# A Minibinder for Polyketide Cyclase, Variant by Variant

Our target was a polyketide cyclase from Hyphomicrobiales, with this sequence: MSQRIIETTIEIAAPVETVWRALVDFPSYPQWSRFILSIDGEARRGAPLAVRLDDGGGGVMLMRPRIVAFDEAVELRWRGVVGARFLFTGEHSFRLEPLSETVTRFAQKEAFGGMLVPLFWKRLDTHTRRAFHSFNSALRERAEALAPAG

The 85-residue minibinder began as: SVLSKEEIEELEKKLDELLEKFGLTREDVNEPAENLEAFKPFFAAMVKFAANNPDFSDADKEILRLIGQAIEIFIRLGKAYKAMQ

Predicted starting complex, target first:
Amino acid sequence: MSQRIIETTIEIAAPVETVWRALVDFPSYPQWSRFILSIDGEARRGAPLAVRLDDGGGGVMLMRPRIVAFDEAVELRWRGVVGARFLFTGEHSFRLEPLSETVTRFAQKEAFGGMLVPLFWKRLDTHTRRAFHSFNSALRERAEALAPAG
Amino acid sequence: SVLSKEEIEELEKKLDELLEKFGLTREDVNEPAENLEAFKPFFAAMVKFAANNPDFSDADKEILRLIGQAIEIFIRLGKAYKAMQ
Repeated sequence: MSQRIIETTIEIAAPVETVWRALVDFPSYPQWSRFILSIDGEARRGAPLAVRLDDGGGGVMLMRPRIVAFDEAVELRWRGVVGARFLFTGEHSFRLEPLSETVTRFAQKEAFGGMLVPLFWKRLDTHTRRAFHSFNSALRERAEALAPAG
Repeated sequence: SVLSKEEIEELEKKLDELLEKFGLTREDVNEPAENLEAFKPFFAAMVKFAANNPDFSDADKEILRLIGQAIEIFIRLGKAYKAMQ
């Protein structure tokens, strides 16, 4: 069975290290981030997290994923389960690629798995893409504000 | 427990058939039965939501029914396996 994947990519006018620092500075998320309202937990491989997401309806959805990849300036990835793995899983990744000393390509991806995913795919696909665009814009703004002046 | 060897084998076969419809194997569903028991009220709410929402077709509702069967079989097997230990 093919995995259902949503991925977005933007270019951020900031060095890869600056984008990474903004991305992994979990305590600062409430100051700048959209969609991902807060992250509580250590920024390290294997850490359990409490992630609070804007559910799109004025409420907050709490997820408790675990970091499964934490590669400095390259990738942050976490994995979560709702109910059970066969029902609903999500693997969320953020990847960075330096295009130059001052420009970073940022990719945000979610890989969905489980029996419930096909039933709710239209809502998942629509909501997730909107949420990713909102997060991507907020991260770009934050990272570009932190970038060294030209 | 009260389930015979034959009853367990029949449930395993039915579970395998259900999971195959979703491209899954029992390895994909290796979860404690207690977690699925705790999930049942949430799943019941999802079934009610789908029943009252015109965006869900009869085919979607059948898929939810099949998932419900898989959850029940998995819980019964998990309890039976634990009782044999």

The site on the target was largely hydrophobic. It comprised Val82 on a strand, a loop from Gly83 to Leu87, Met115 on another loop, and the helical residues Leu116, Leu119, Phe120, Lys122 and Arg123.

Every structure and outcome here was computed, not measured. Each variant mutated the baseline, the best binder so far, and replaced it only by ranking higher.

## Variant 1

With Glu31 to Trp, predicted binding suffered. Neither the start nor this loop variant could be placed reliably on the target, so contacts offered no explanation.

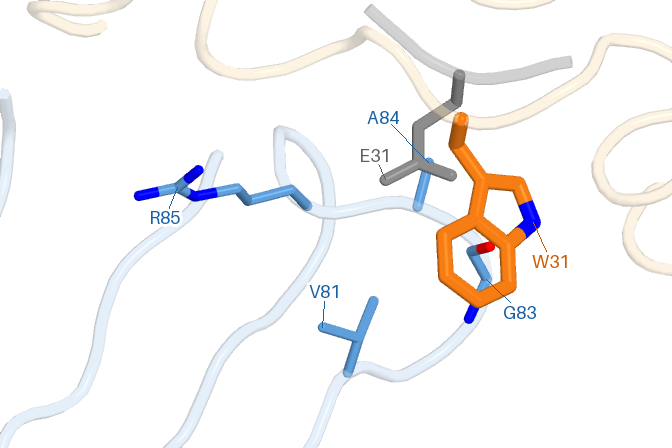
Glu31 to Trp (old side chain gray, new orange), with target Val81, Gly83, Ala84 and Arg85 in blue. Dashes in these pictures mark polar contacts in a single prediction; the text counts only contacts that most of the models share.

## Variant 2

Asp58 to Glu was predicted to leave binding about the same. The longer side chain, in helix 3, kept its charge and made no consistent target contact.

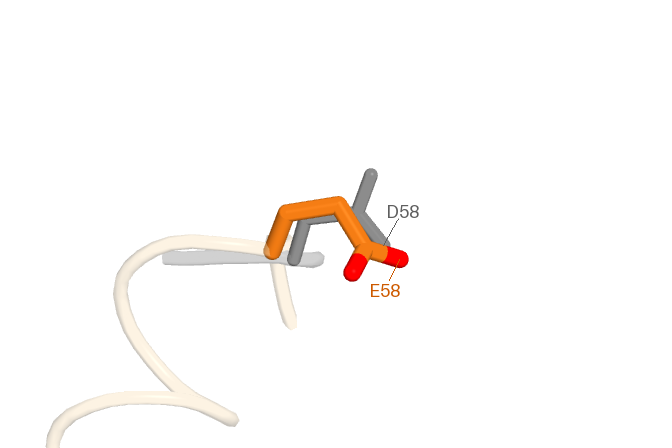
Asp58 to Glu, with no target residue near enough to draw.

## Variant 3

According to the model, Phe56 to Tyr likely had little effect on binding. This loop residue gained a hydroxyl, and the binder's placement remained uncertain.

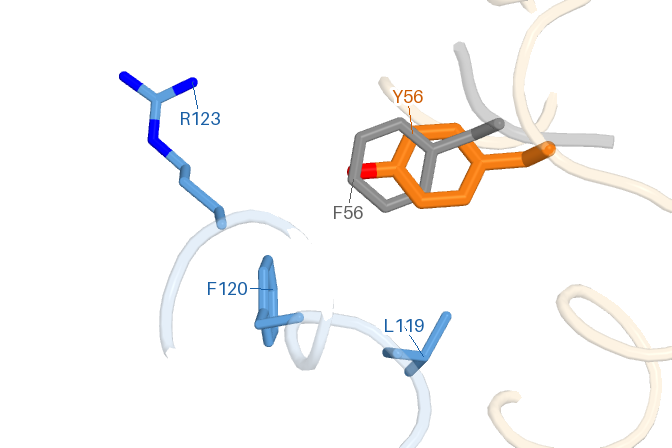
Phe56 to Tyr, with target Leu119, Phe120 and Arg123.

## Variant 4

Given Asn30 to Ile, Phe39 to Leu and Ile67 to Phe, binding was expected to fall short of the baseline. The mutations lay in a loop, helix 2 and helix 3, respectively. With no trustworthy complex, none could be singled out.

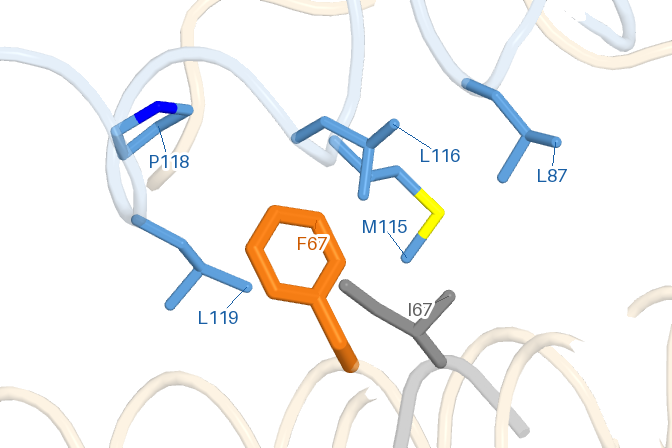
Ile67 to Phe, with target Leu87, Met115, Leu116 and Leu119.

## Variant 5

Once Val29 to Gly was made, the modelled interaction strengthened, giving us a new baseline. The binder now had a credible placement, with Gly29 grazing target Arg85 and Phe86. So little contact suggested an indirect benefit, perhaps loop flexibility that helped in this particular sequence.

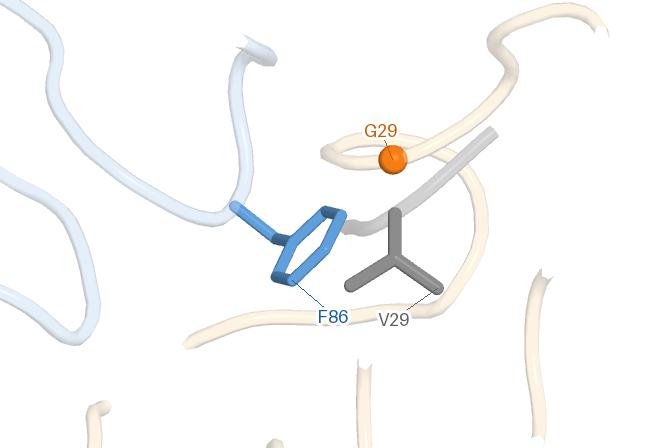
Val29 to Gly, with target Phe86.

## Variant 6

As for Asp55 to Glu, predicted binding was essentially unaffected. Either acid formed a salt bridge from this loop to target Arg123, so extra length apparently added nothing. Asp55 stayed.

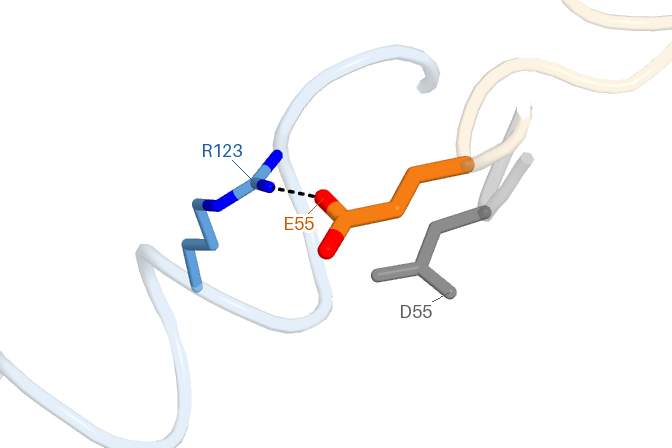
Asp55 to Glu, with target Arg123.

## Variant 7

Asp28 to Met was predicted to leave the design better able to bind, and it was kept. This loop residue retained its backbone hydrogen bonds with target Arg85 and Phe86, while its packing extended from Arg85 to Phe86 too. Methionine plausibly suited that aromatic ring better than a carboxylate did.

Elsewhere, binder Phe39 gained target Val82 and Leu116, and binder Phe43 also reached Leu116, while binder Leu36, Ile67 and Ala70 lost contacts.

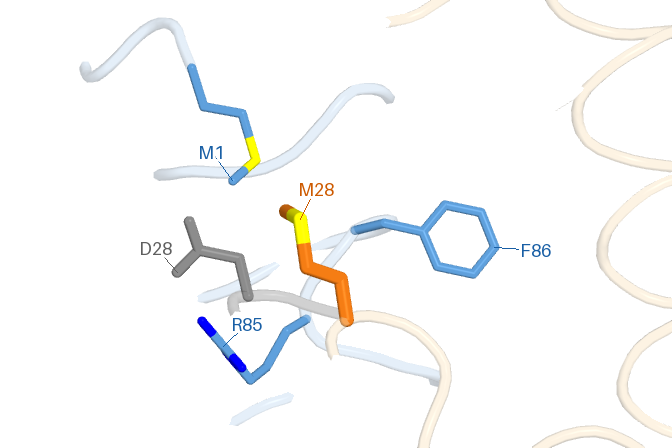
Asp28 to Met, with target Met1, Arg85 and Phe86.

## Variant 8

By the model's account, Gly29 to Val, Phe42 to Met and Phe74 to Leu together likely enhanced binding, and all were carried forward. Restored Val29 rested against target Phe86, which glycine had only brushed. Met42, in helix 2, reached target Val82, whereas phenylalanine had lacked a steady partner. Leu74, in helix 3, took over the contact with target Phe86.

Binder Met28 lost its backbone hydrogen bonds and its packing against target Arg85. New hydrophobic contacts may have outweighed that, but no single mutation could claim the credit.

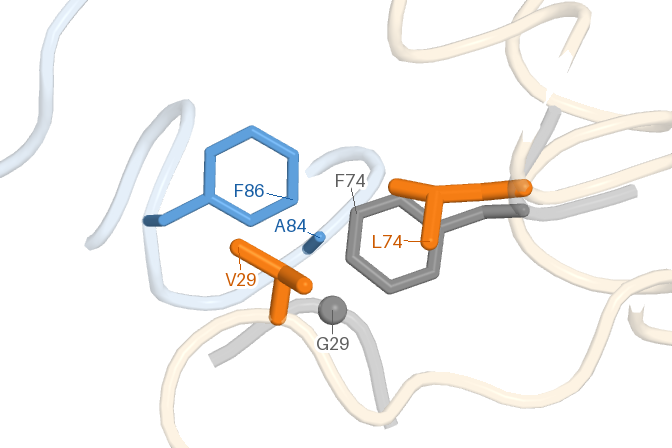
Gly29 to Val and Phe74 to Leu, with target Ala84 and Phe86.

## Variant 9

Given Met46 to Ile, Asp55 to Glu and Ile67 to Tyr, binding was expected to fall far below the baseline. In helix 2, Ile46 kept target Phe120 but lost Leu116. The salt bridge from position 55 moved from target Lys122 to Arg123. Tyr67 kept target Met115, hydrogen-bonded to its backbone and reached Leu116.

Binder Phe49 gained target Phe120, but binder Leu64 lost it, and binder Phe39 lost target Leu116. The new shapes may have disturbed the hydrophobic fit.

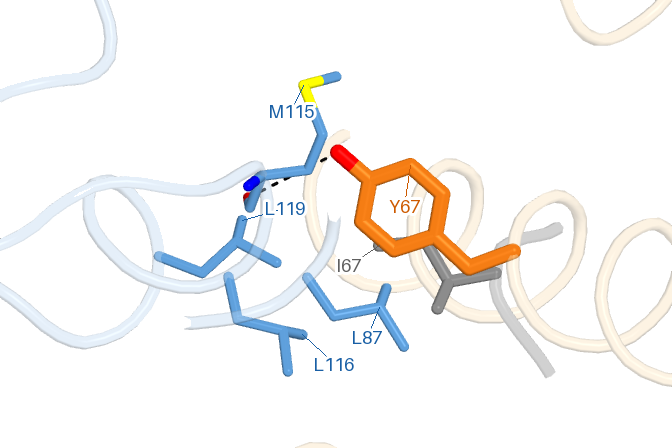
Ile67 to Tyr, with target Leu87, Met115, Leu116 and Leu119.

## Variant 10

Once Met28 to Asp, Glu31 to Asp and Asp60 to Glu were made, the computed interaction was roughly preserved, so the baseline stood. Position 28 still skimmed target Phe86, and position 60, in helix 3, still met target Leu119.

Asp31 kept target Ala84 and engaged Arg85 through packing, a salt bridge and a hydrogen bond to its backbone. Binder Asn30 and Leu36 also gained contacts, but Asp55 lost its bridge to target Lys122. Gains and losses may have cancelled.

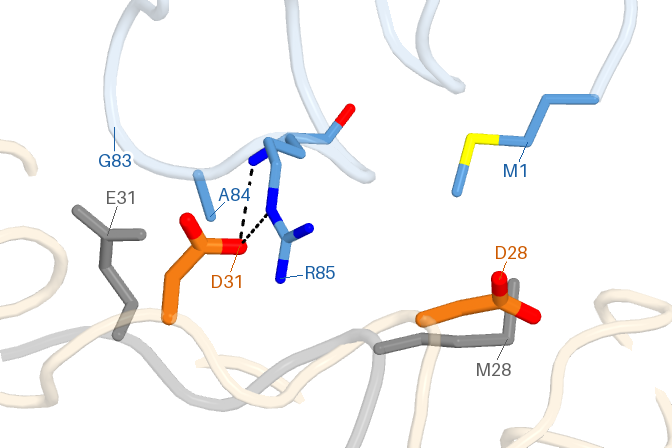
Glu31 to Asp and Met28 to Asp, with target Met1, Gly83, Ala84 and Arg85.

## Variant 11

With Phe39 to Gln, Met46 to Tyr and Leu74 to Met, predicted binding suffered badly. The original residues had covered target Val82, Gly83, Phe86, Leu87, Leu116 and Phe120, and now no reliable complex emerged. Added polarity against a greasy surface was one possible cause, though the mutations were not separated.

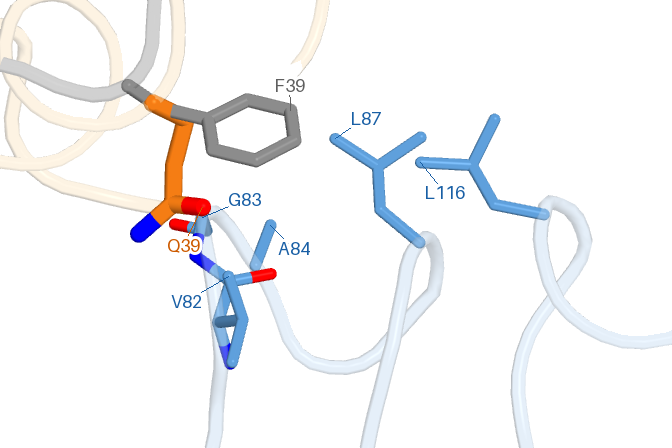
Phe39 to Gln, laid onto the baseline's pose, with target Val82, Gly83, Leu87 and Leu116.

## Variant 12

Leu64 to Thr was predicted to leave the design far less able to bind. From helix 3, leucine had pressed against target Leu119 and Phe120, while threonine scarcely reached Leu119. It was probably too short and polar for this patch, and new contacts from binder Leu24, Phe56 and Ile67 did not compensate.

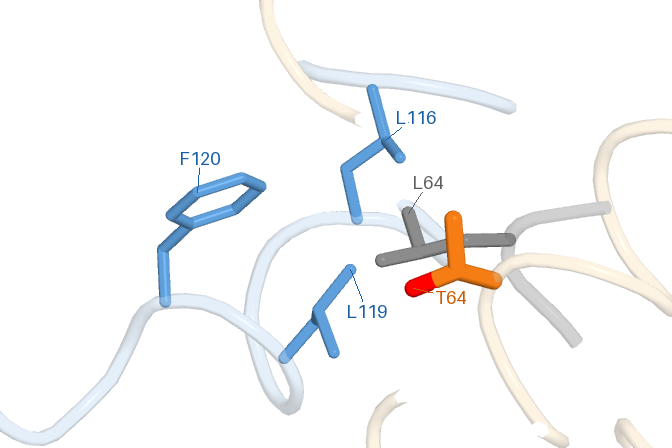
Leu64 to Thr, with target Leu116, Leu119 and Phe120.

## Variant 13

From what the model said, Ile67 to His likely diminished binding greatly. Isoleucine had lain against target Met115, and with histidine the binder's placement became uncertain. A polar ring presumably fitted this hydrophobic spot poorly.

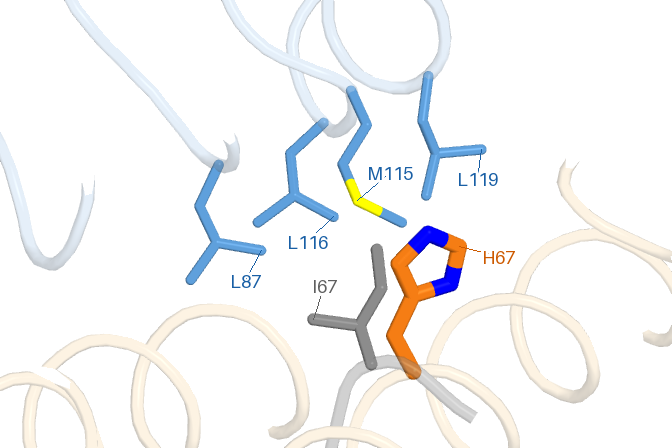
Ile67 to His, with target Leu87, Met115, Leu116 and Leu119.

## Variant 14

Given Glu31 to Asp alone, the variant was expected to surpass the baseline in binding, and it was kept. Glutamate had contacted only target Ala84. Aspartate also nestled against target Arg85 and hydrogen-bonded to its backbone, while binder Leu36 gained target Ala84.

The shorter acid seemed better spaced for this loop. In variant 10, the accompanying mutations had apparently masked its benefit.

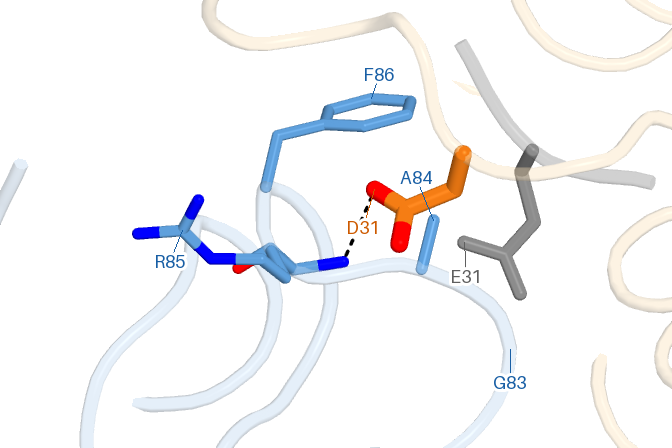
Glu31 to Asp, with target Gly83, Ala84, Arg85 and Phe86.

## Variant 15

Once Phe43 to Leu was made, the modelled interaction was severely undermined, leaving no dependable placement. This helix 2 residue had only grazed target Leu116, so direct contacts did not explain the loss. Perhaps its ring braced neighbouring binder side chains.

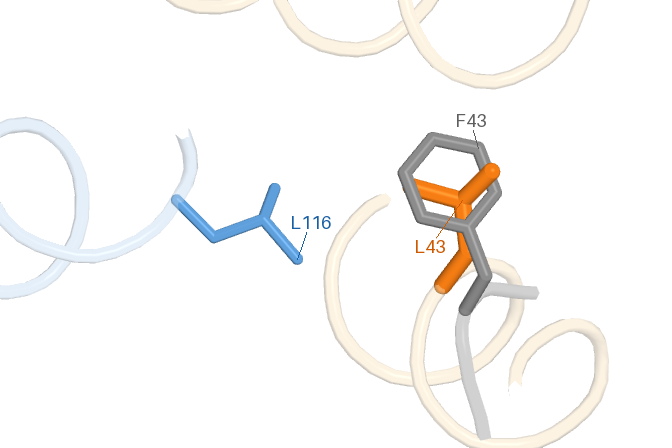
Phe43 to Leu, laid onto the baseline's pose, with target Leu116.

## Variant 16

With Phe39 to Met, predicted binding fell sharply. Phenylalanine had spanned target Val82, Gly83, Leu87 and Leu116, whereas methionine kept only Gly83. Among other shifts, binder Asp31 and Leu36 lost target Ala84. A flexible chain apparently could not replace the broad ring.

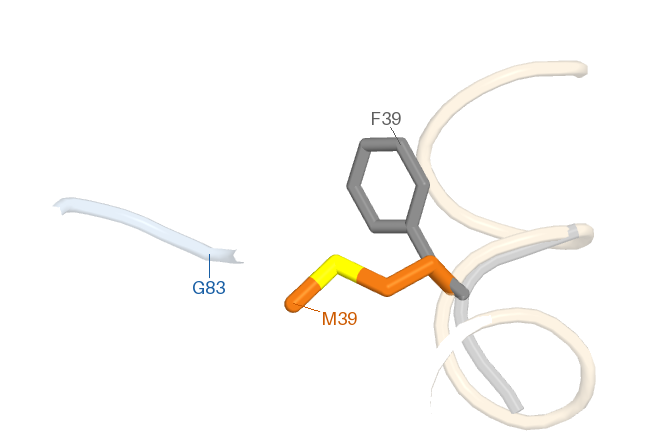
Phe39 to Met, with the old binder laid onto the new pose beside target Gly83.

## What the predictions favored

The best design was variant 14, with this sequence: SVLSKEEIEELEKKLDELLEKFGLTREMVNDPAENLEAFKPMFAAMVKFAANNPDFSDADKEILRLIGQAIEILIRLGKAYKAMQ

It carried Asp28 to Met, Glu31 to Asp, Phe42 to Met and Phe74 to Leu. Its interface was confidently modelled, and its predicted binding far exceeded the start's.

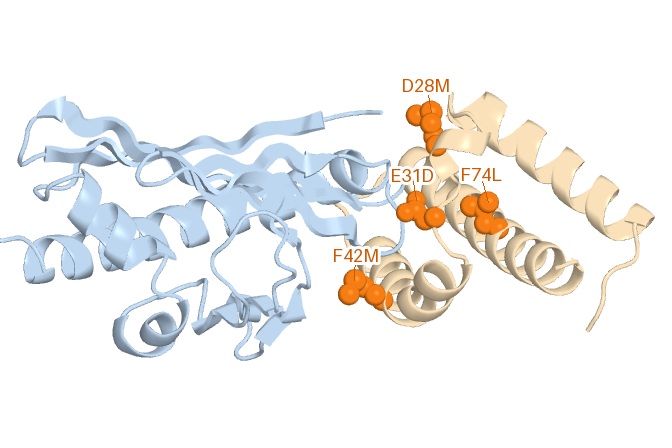
The final complex, target pale blue and binder pale orange, with side chains differing from the start as orange spheres.

So what did this target want? The predictions favored a closely fitted hydrophobic face: aromatic Phe39 spanning target Val82, Leu87 and Leu116, Leu64 against target Leu119 and Phe120, and aliphatic Ile67 against target Met115. They also favored the binder's Phe43 ring, despite its light contact. Binder Met46 covered target Leu116 and Phe120, though it was never mutated alone.

At the target's loop, they favored a short acid at binder position 31, reaching the backbone of target Arg85. Nonpolar binder residues Val29 and Leu74 met target Phe86, but were favored only as a group with Met42. Methionine at binder position 28 helped when introduced, although its contacts later faded. At position 55, either acid served when compared alone.

The predictions argued against shrinking binder positions 39, 43 or 64, even to another hydrophobe at 39 or 43, and against polar side chains in the hydrophobic face. Every variant with a ring at 67 also fared worse, though only histidine was tested alone.